# Mutations at the interface between an antibody Fv and a Rhizobium DUF982 protein

The target was a DUF982 domain-containing protein from Rhizobium, possibly a single domain of it, and the binder was an antibody Fv.

Target sequence: MLARTGKNGALEFIGTAEEALRKLRSNWPRPGPAFALAVESCQDVVRSWAPSYLARIAFEEAVREAGLHP

Starting Fv: VH: QVQLQQPGAELVKPGASVKLSCKASGYTYRLNAMNWVKQRPGQGLEWIGNVVTYFRRTNYNEKFKNKATLTVDTSSSTAYMQLSSLTSDDSAFYYCVRVDRTDLFYWGQGTLVTVSA VL: EIVMTQAAPSVPVTPGESVSISCRSSKSLLDSDGNIALNWFLQRPGQSPQLLIYRASKRASGVPDRFSGSGSETAFTLRTSRVEAEDVGVYYCMQDVDYPFTFGSGTKLELK

Modelled complex:
Amino acid sequence: MLARTGKNGALEFIGTAEEALRKLRSNWPRPGPAFALAVESCQDVVRSWAPSYLARIAFEEAVREAGLHP
Amino acid sequence: QVQLQQPGAELVKPGASVKLSCKASGYTYRLNAMNWVKQRPGQGLEWIGNVVTYFRRTNYNEKFKNKATLTVDTSSSTAYMQLSSLTSDDSAFYYCVRVDRTDLFYWGQGTLVTVSA
Amino acid sequence: EIVMTQAAPSVPVTPGESVSISCRSSKSLLDSDGNIALNWFLQRPGQSPQLLIYRASKRASGVPDRFSGSGSETAFTLRTSRVEAEDVGVYYCMQDVDYPFTFGSGTKLELK
């Protein structure tokens, strides 16, 4: 997905749960309920427990929650 | 361990609608997908769609988008599927199938819908 | 739409023998995280399906270790060793990489 997680709010393509986790763990600007679910679900995908589509949806919502959507 | 409860059977008339329920109990994880699957007696499985429940995102198989309406009631932990304009082709078992971090693809027992004049 | 093909509609088996069931996909099931989104279910007579294998090769909780899965991006095999009477039923492969999610047509495992 595309998100404003680049330097100075530049758009980046984030294609993996591991990439999403790195962004979530790096000075996330507005952590809230969607942020918490995104961290948990992306961790689950990295450990090969959960379907990627749940983590993808949670990350999209965390991006929206933080105002980082395109 | 999640438990999914579906009514065993529904008898309905052609042209009517039916609203099938799937109640989750033992439910402790809010982010999940509730999938719905059709199986005509003695035949294969068809994915109808799902709801990602916390965020209320719905995804439909195009084949069913004018037949099925998927909703959730988080306060009662119940997912619903409404089937509209019923015909004999809609007579089938309908399963709810839950996916979350603890239970990958947990199936309900199914509801047999019989459409009969 | 990804088409899932199970070429054999049935496989007769003798209890105690090993059996393999094949499934092919019309497109790669490799997702962006490097996981293969292929699942196997068993539907015993009169029952709802149950998950046996996820991510092509991982056994679900409570599934006997005589079940194993393998495969590449488009070709998959479910094996069960030392077949027991409780293994009788219809085996379905299913992909959850792209919407709509799709199932194979099923392979019925029957005792001779």

All structures and binding effects described here came from computational prediction, and none was measured experimentally. Heavy- and light-chain residues carry the prefixes H: and L: and are numbered sequentially along each chain; target residues have no prefix.

The site comprised two helical stretches, around Leu37 and Ile57, the loop from Ser48 to Pro51 between them, and a segment near Gly15. In the starting model, CDR-H2 lay against the helices, CDR-H3 reached Glu40, Asp44 and Pro51, and CDR-L1 hydrogen-bonded near Gly15 and Ser52. Each mutant was made from, and compared with, the best design so far, called the baseline.

## CDR-H2 and the surrounding light-chain contacts

The first mutant combined H:tyrosine 54 to leucine, H:phenylalanine 55 to proline and L:aspartate 31 to glutamate. H:Tyr54 had rested on Leu37, H:Phe55 had covered Ala34, Leu37, Ile57, Ala58 and Glu61, and L:Asp31 had hydrogen-bonded to Ser52. The mutant was predicted to bind far worse and could not be placed reliably on the target. Removing two rings from a largely nonpolar patch was a plausible cause, although the longer acid may also have contributed.

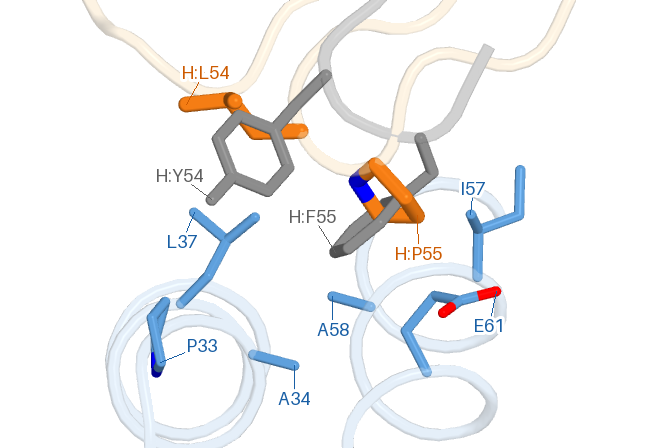
H:phenylalanine 55 to proline and H:tyrosine 54 to leucine near Leu37 and Ile57, with old side chains gray, new ones orange and target residues blue. Dashes in these pictures mark polar contacts in a single prediction; the text follows the consensus of the predictions, so the two can differ.

H:tyrosine 29 to alanine was paired with L:arginine 55 to valine. The tyrosine had grazed Glu40, while the arginine had lain against Ser48 and hydrogen-bonded to the Ala50 backbone. Predicted binding was essentially unchanged. Neither replacement kept a stable contact, suggesting that both original side chains were dispensable.

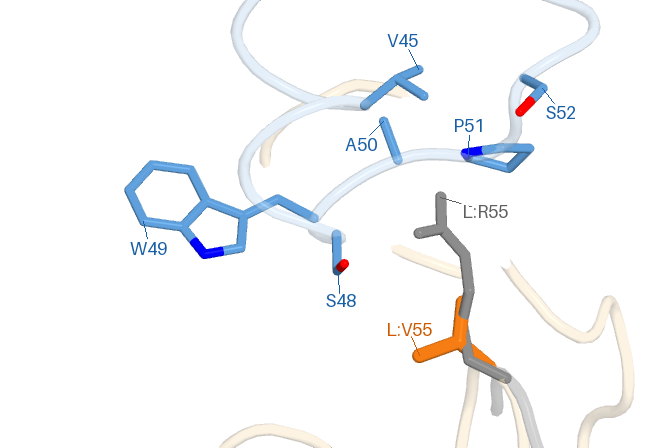
L:arginine 55 to valine beside Ser48 and Ala50.

Another mutant carried H:tyrosine 29 to histidine, H:phenylalanine 55 to arginine and L:phenylalanine 101 to tyrosine. These positions had touched, respectively, the edge of Glu40, the patch between Leu37 and Ile57, and Tyr53. Much worse binding was predicted, with no dependable pose. A charge on the nonpolar patch may have been costly, but the added hydroxyl near Tyr53 could not be excluded.

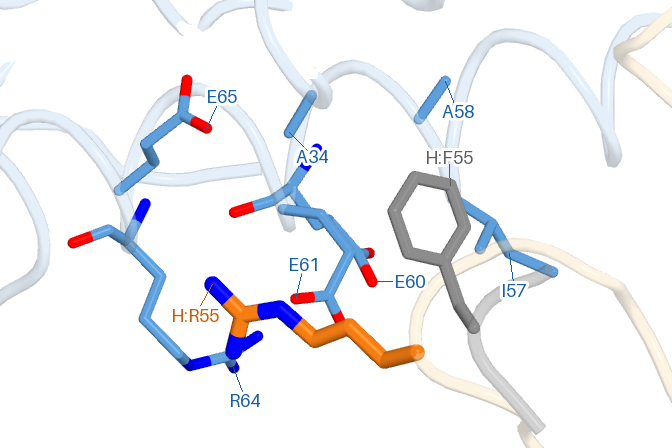
H:phenylalanine 55 to arginine, superimposed on the baseline pose near Ala34, Ile57 and Glu61.

H:asparagine 50 to aspartate, at a position that skimmed Tyr53, accompanied H:phenylalanine 55 to tryptophan on the same helical patch. This mutant was predicted to bind about as well as the baseline. The aspartate remained marginal and H:Ala33 lost its packing on Tyr53, but tryptophan retained all five partners of the phenylalanine. The patch apparently accepted a larger aromatic ring.

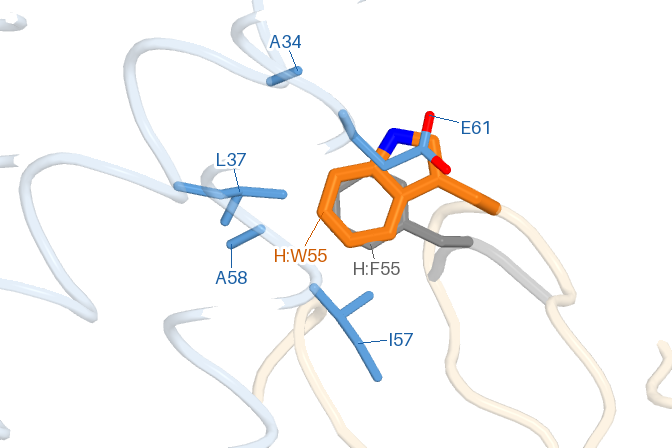
H:phenylalanine 55 to tryptophan against Ala34, Leu37, Ile57, Ala58 and Glu61.

## CDR-L1 and the region around Val45

H:tyrosine 54 to phenylalanine was introduced with L:serine 32 to asparagine and L:asparagine 35 to tyrosine. Beforehand, H:Tyr54 packed on Leu37, L:Ser32 bonded to the Gly15 backbone, and L:Asn35 only brushed Val45, Ser48 and Ser52. The mutant was predicted to bind better and became the baseline. H:Phe54 reached Pro33 as well as Leu37, L:Asn32 preserved the Gly15 bond, and H:Leu31 gained Ala58. L:Tyr35 packed on Val45 and Ser48 and hydrogen-bonded to the backbone of Val45 and Val46. Its longer reach and the less polar ring at H:54 could both have helped.

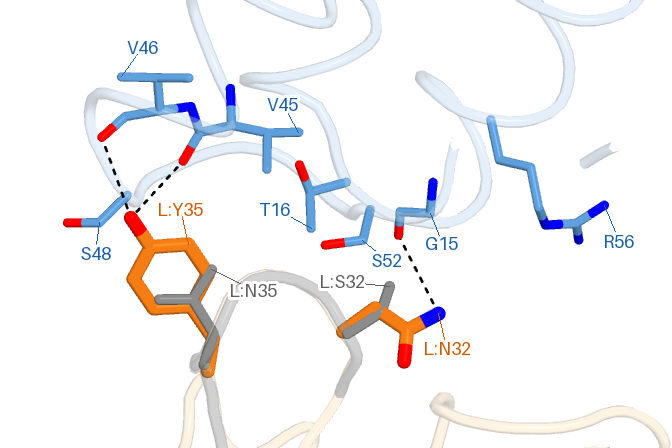
L:asparagine 35 to tyrosine and L:serine 32 to asparagine near Gly15, Val45, Val46 and Ser48.

H:arginine 101 to proline was combined with the reversion L:tyrosine 35 to asparagine. The arginine had packed on Trp49 and formed salt bridges with Glu40 and Asp44, while the tyrosine had held the Val45 region. The model predicted worse binding. Both replacements made only glancing contacts, and H:Val99 lost its packing on Pro51. Either the missing charge pairs or the missing tyrosine bonds could have accounted for the decline.

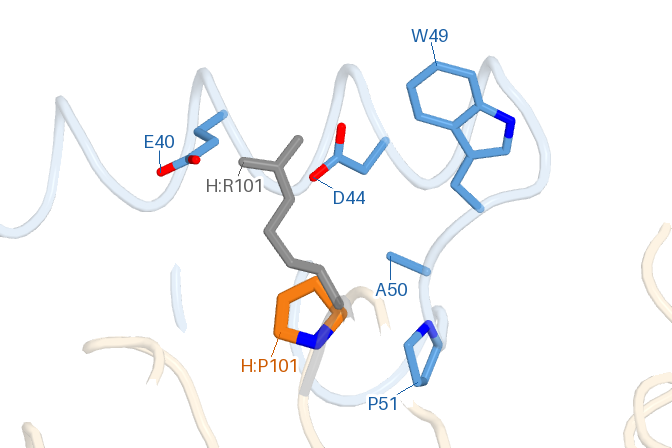
H:arginine 101 to proline near Glu40, Asp44 and Trp49.

H:tyrosine 29 to histidine, at a position now without a stable partner, was tested with L:aspartate 33 to asparagine. The aspartate had packed on Val45 and hydrogen-bonded to Ser52 and the Ala17 backbone. Predicted binding hardly moved. Histidine remained unengaged and asparagine reproduced the aspartate's contacts, so L:33 seemed to need hydrogen bonding more than charge.

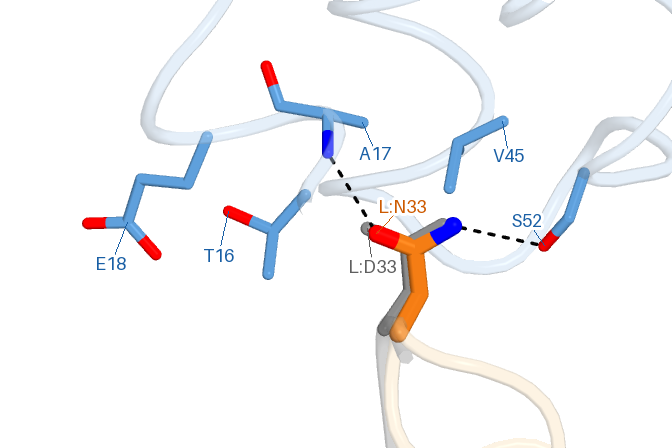
L:aspartate 33 to asparagine beside Ala17, Val45 and Ser52.

H:tyrosine 29 to lysine altered the same unengaged position, while L:aspartate 31 to phenylalanine replaced a hydrogen-bond partner of Ser52. The mutant was predicted to bind far worse, and its placement was uncertain. Since H:29 had tolerated alanine and histidine, L:31 was the likelier cause. Both glutamate and phenylalanine there had now appeared in mutants without a reliable pose, consistent with a need for a short polar side chain.

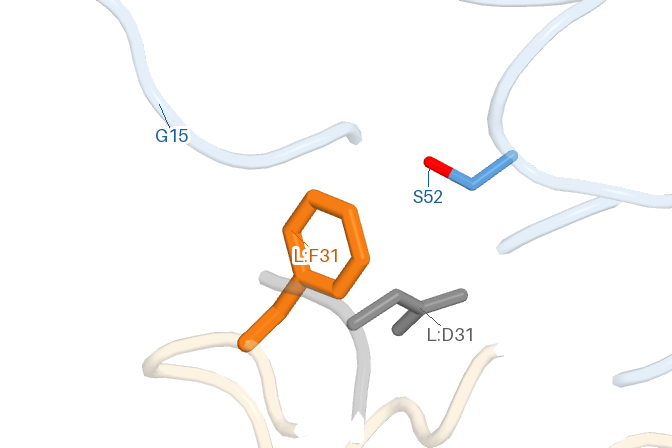
L:aspartate 31 to phenylalanine near Gly15 and Ser52.

## CDR-L2 and the Trp49 loop

L:asparagine 32 to serine and L:arginine 55 to tryptophan changed residues that bonded to the backbone of Gly15 and Ala50, respectively. Together they were predicted to bind worse. Serine kept the Gly15 bond, and tryptophan exchanged the Ala50 bond for packing on Ser48 and Trp49. Valine had lost that bond without penalty, so the bulk of tryptophan or the return to serine may have been responsible; the contacts did not settle it.

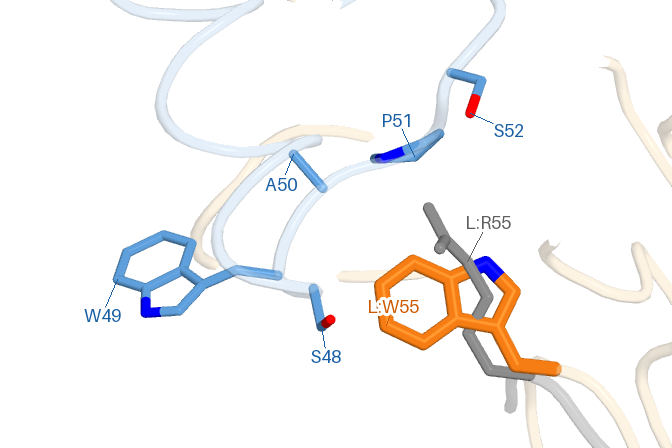
L:arginine 55 to tryptophan beside Ser48, Trp49 and Ala50.

The Ala50 partner was changed again with L:arginine 55 to isoleucine, alongside L:tyrosine 99 to phenylalanine, where the tyrosine had lightly touched Tyr53, Arg56 and Ile57. Better binding was predicted, and both mutations were carried forward. L:Ile55 packed on Trp49, L:Phe99 settled against Tyr53, and H:Leu104 shifted from Pro51 to Trp49. Closer nonpolar contact with the two target aromatics offered a reasonable explanation, though neither mutation was isolated.

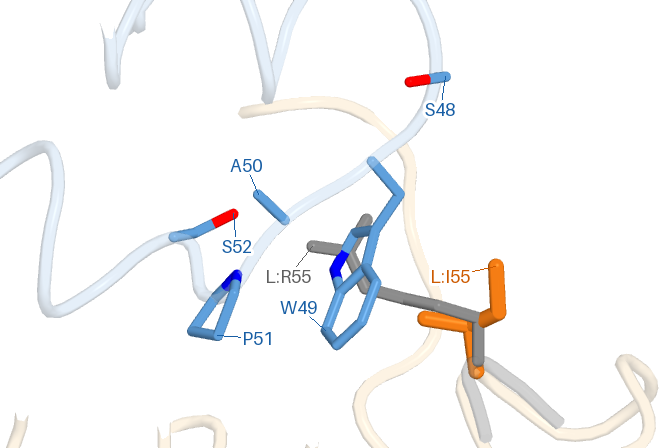
L:arginine 55 to isoleucine beside Trp49 and its loop.

## The Glu60 and Glu61 edge

H:arginine 57 to glutamate was paired with L:isoleucine 55 to leucine. The arginine had packed on Ile57 and formed salt bridges with Glu60 and Glu61, despite lying near Arg56; the isoleucine had touched Trp49. This combination was predicted to bind much worse. H:Glu57 still met Ile57 but placed its negative charge near Glu60, while L:Leu55 packed on Ser48 instead of Trp49. H:Arg30, H:Leu31 and H:Leu104 also lost contacts. Replacing attraction with repulsion was probably the main cost.

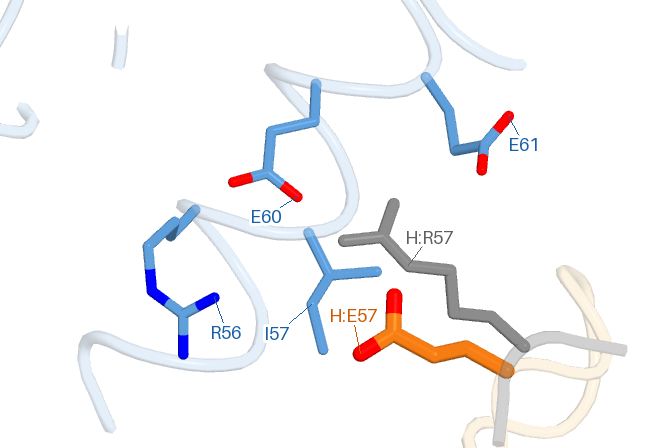
H:arginine 57 to glutamate among Arg56, Ile57, Glu60 and Glu61.

H:arginine 57 to methionine removed the same salt-bridging charge, while H:phenylalanine 54 to tyrosine restored the hydroxyl on the ring facing Pro33 and Leu37. Predicted binding was worse, though less severely so. Methionine retained only Ile57, and tyrosine only Leu37; H:Leu31 lost Ala58 and L:Phe99 lost Tyr53. The two H:57 variants fitted a preference for positive charge over neutral, and neutral over negative, although each carried a second mutation.

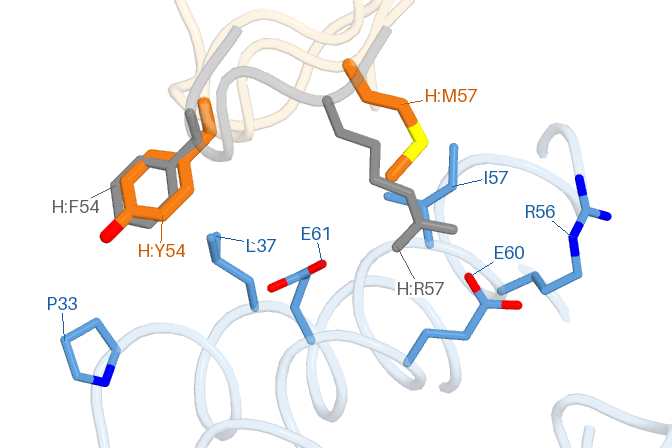
H:arginine 57 to methionine and H:phenylalanine 54 to tyrosine near Pro33, Leu37, Ile57, Glu60 and Glu61.

## CDR-H3 and the flanking contacts

H:threonine 102 to valine and L:lysine 58 to asparagine changed two residues that had no lasting contact with the target. The mutant was predicted to bind better and replaced the baseline. H:Val102 packed on Trp49, Ala50 and Pro51 and formed a main-chain hydrogen bond with Trp49, whereas L:Asn58 stayed unengaged. L:Phe99 gained Ile57, although H:Tyr29, H:Leu31 and H:Ala33 gave up contacts. Exchanging a hydroxyl for a methyl group may have let CDR-H3 sit closer to this nonpolar loop, but an indirect effect of removing the lysine remained possible.

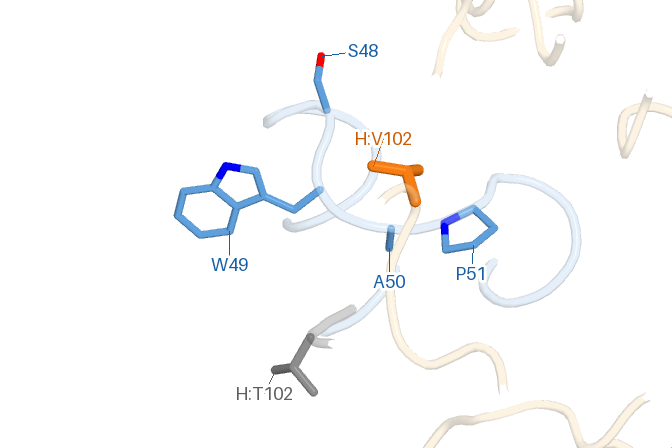
H:threonine 102 to valine beside Trp49, Ala50 and Pro51, with the previous binder superimposed on the new pose.

H:leucine 31 to isoleucine, H:alanine 33 to leucine and H:phenylalanine 55 to leucine were made together. H:Leu31 had packed on Leu54 and Ala58, H:Ala33 had grazed Tyr53 and Leu54, and H:Phe55 had covered Ala34, Leu37, Ala58 and Glu61. Far worse binding was predicted. All three replacements still packed on the target, with H:Leu33 reaching Tyr53, but H:Leu55 missed Ala34 and H:Ile31 traded Ala58 for Leu37. H:Val52, H:Phe54 and L:Tyr35 also lost contacts. Shape, and not simply hydrophobicity, appeared to matter on this surface.

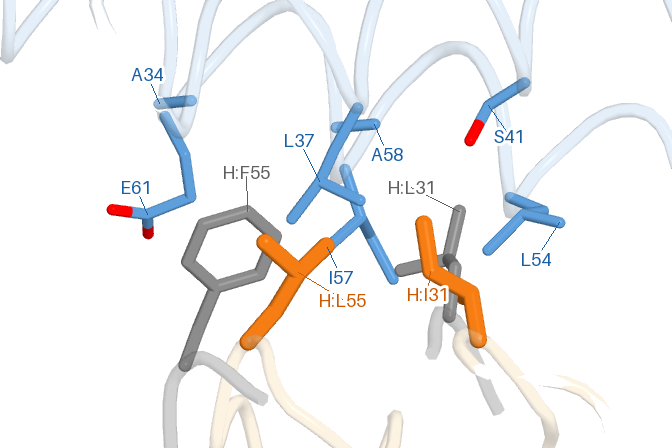
H:phenylalanine 55 to leucine and H:leucine 31 to isoleucine near Ala34, Leu37, Leu54 and Ala58.

H:phenylalanine 54 to leucine replaced the ring on Pro33 and Leu37, and H:arginine 101 to isoleucine replaced the residue that paired with Asp44 and packed on Trp49. The pair was predicted to bind considerably worse. Leucine reached only Leu37, and isoleucine packed on Ala50 and Leu54. H:Val102 lost both its bond to Trp49 and its packing there, and H:Phe55 lost Ala34. The arginine may have helped position CDR-H3, although the smaller residue at H:54 could have shared the cost.

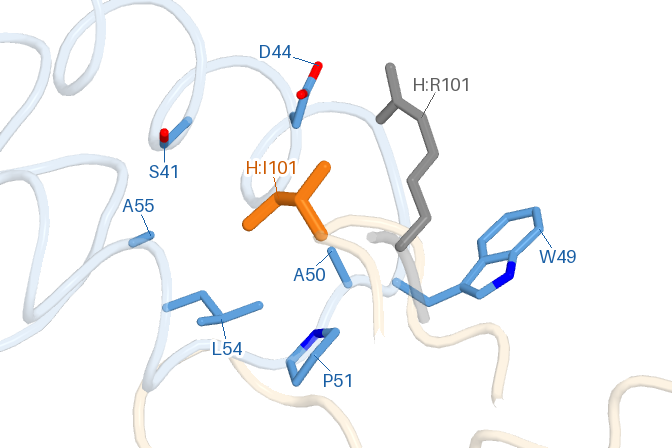
H:arginine 101 to isoleucine near Asp44, Trp49, Ala50 and Leu54.

L:tyrosine 35 to histidine was combined with L:phenylalanine 99 to tyrosine. L:Tyr35 had packed on Val45 and Ser48 and bonded to the backbone from Ser48 to Ala50 and at Val45; L:Phe99 had packed on Tyr53 and Ile57. Predicted binding stayed about level, and the baseline was retained. Histidine kept the packing and hydrogen-bonded to Val45 and Ser48, while L:Tyr99 made only light contact. Another polar ring apparently sufficed at L:35, and close packing at L:99 seemed inessential.

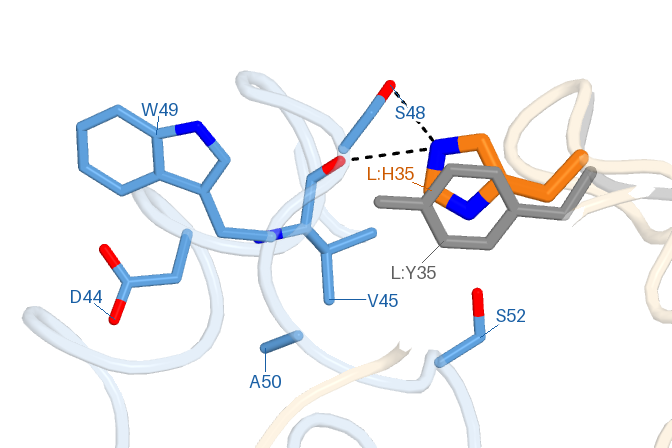
L:tyrosine 35 to histidine near Val45, Ser48, Trp49 and Ala50.

H:phenylalanine 54 to methionine came with H:valine 99 to isoleucine and L:aspartate 96 to glutamate. The phenylalanine had packed on Pro33 and Leu37, the valine had brushed Pro51, Tyr53 and Leu54, and the aspartate had skimmed Tyr53. The prediction was for worse binding. L:Glu96 packed on Tyr53, but methionine merely grazed Leu37, isoleucine remained marginal, and L:Phe99 lost Ile57. As with leucine, the result was consistent with a preference for a flat ring at H:54.

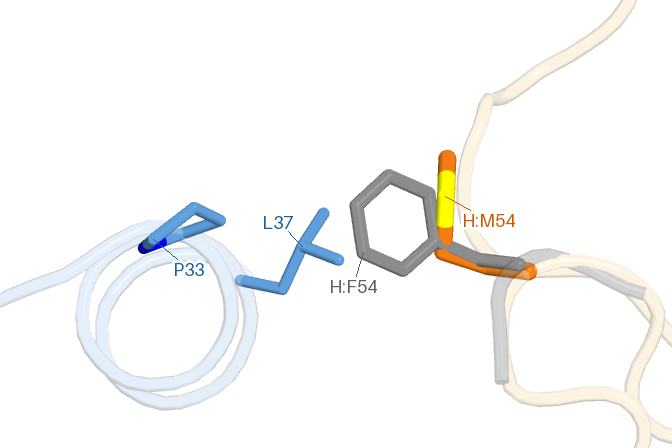
H:phenylalanine 54 to methionine beside Pro33 and Leu37.

## The resulting interface

The best design overall was the baseline established by the H:102 and L:58 mutations. It differed from the start by H:Phe54, H:Val102, L:Asn32, L:Tyr35, L:Ile55, L:Asn58 and L:Phe99. It was predicted to bind far better than the starting Fv, and its interface was modelled with confidence.

Final Fv: VH: QVQLQQPGAELVKPGASVKLSCKASGYTYRLNAMNWVKQRPGQGLEWIGNVVTFFRRTNYNEKFKNKATLTVDTSSSTAYMQLSSLTSDDSAFYYCVRVDRVDLFYWGQGTLVTVSA VL: EIVMTQAAPSVPVTPGESVSISCRSSKSLLDNDGYIALNWFLQRPGQSPQLLIYIASNRASGVPDRFSGSGSETAFTLRTSRVEAEDVGVYYCMQDVDFPFTFGSGTKLELK

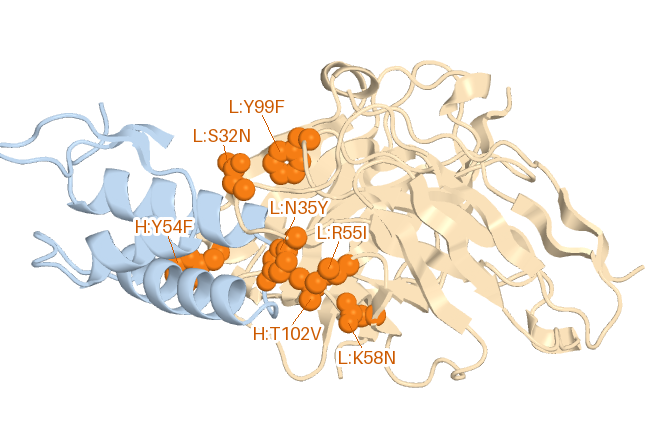
The final complex, with the target pale blue, the binder pale orange and side chains that differ from the start shown as orange spheres.

Because every mutant carried several mutations, the preferences of individual positions remained inferences. On the helical patch spanning Pro33, Ala34, Leu37, Leu54, Ile57 and Ala58, the predictions favored phenylalanine at H:54 and phenylalanine or tryptophan at H:55, supported by H:Leu31 and H:Val52. They favored arginines at its acidic edges, with H:57 facing Glu60 and Glu61 and H:101 facing Asp44. Valine at H:102 suited the Trp49 loop, and L:Phe99 and L:Phe101 covered Tyr53.

In CDR-L1, the predictions favored short hydrogen-bonding residues at L:31 to L:33 and tyrosine or histidine at L:35. H:29 tolerated alanine and histidine, while L:55 was best left as isoleucine, though it held no firm contact in the final model. The changes to avoid, on this computed evidence, were non-aromatic residues at H:54 or H:55, longer or bulkier side chains at L:31, and loss of either salt-bridging arginine, especially in exchange for an acid beside Glu60.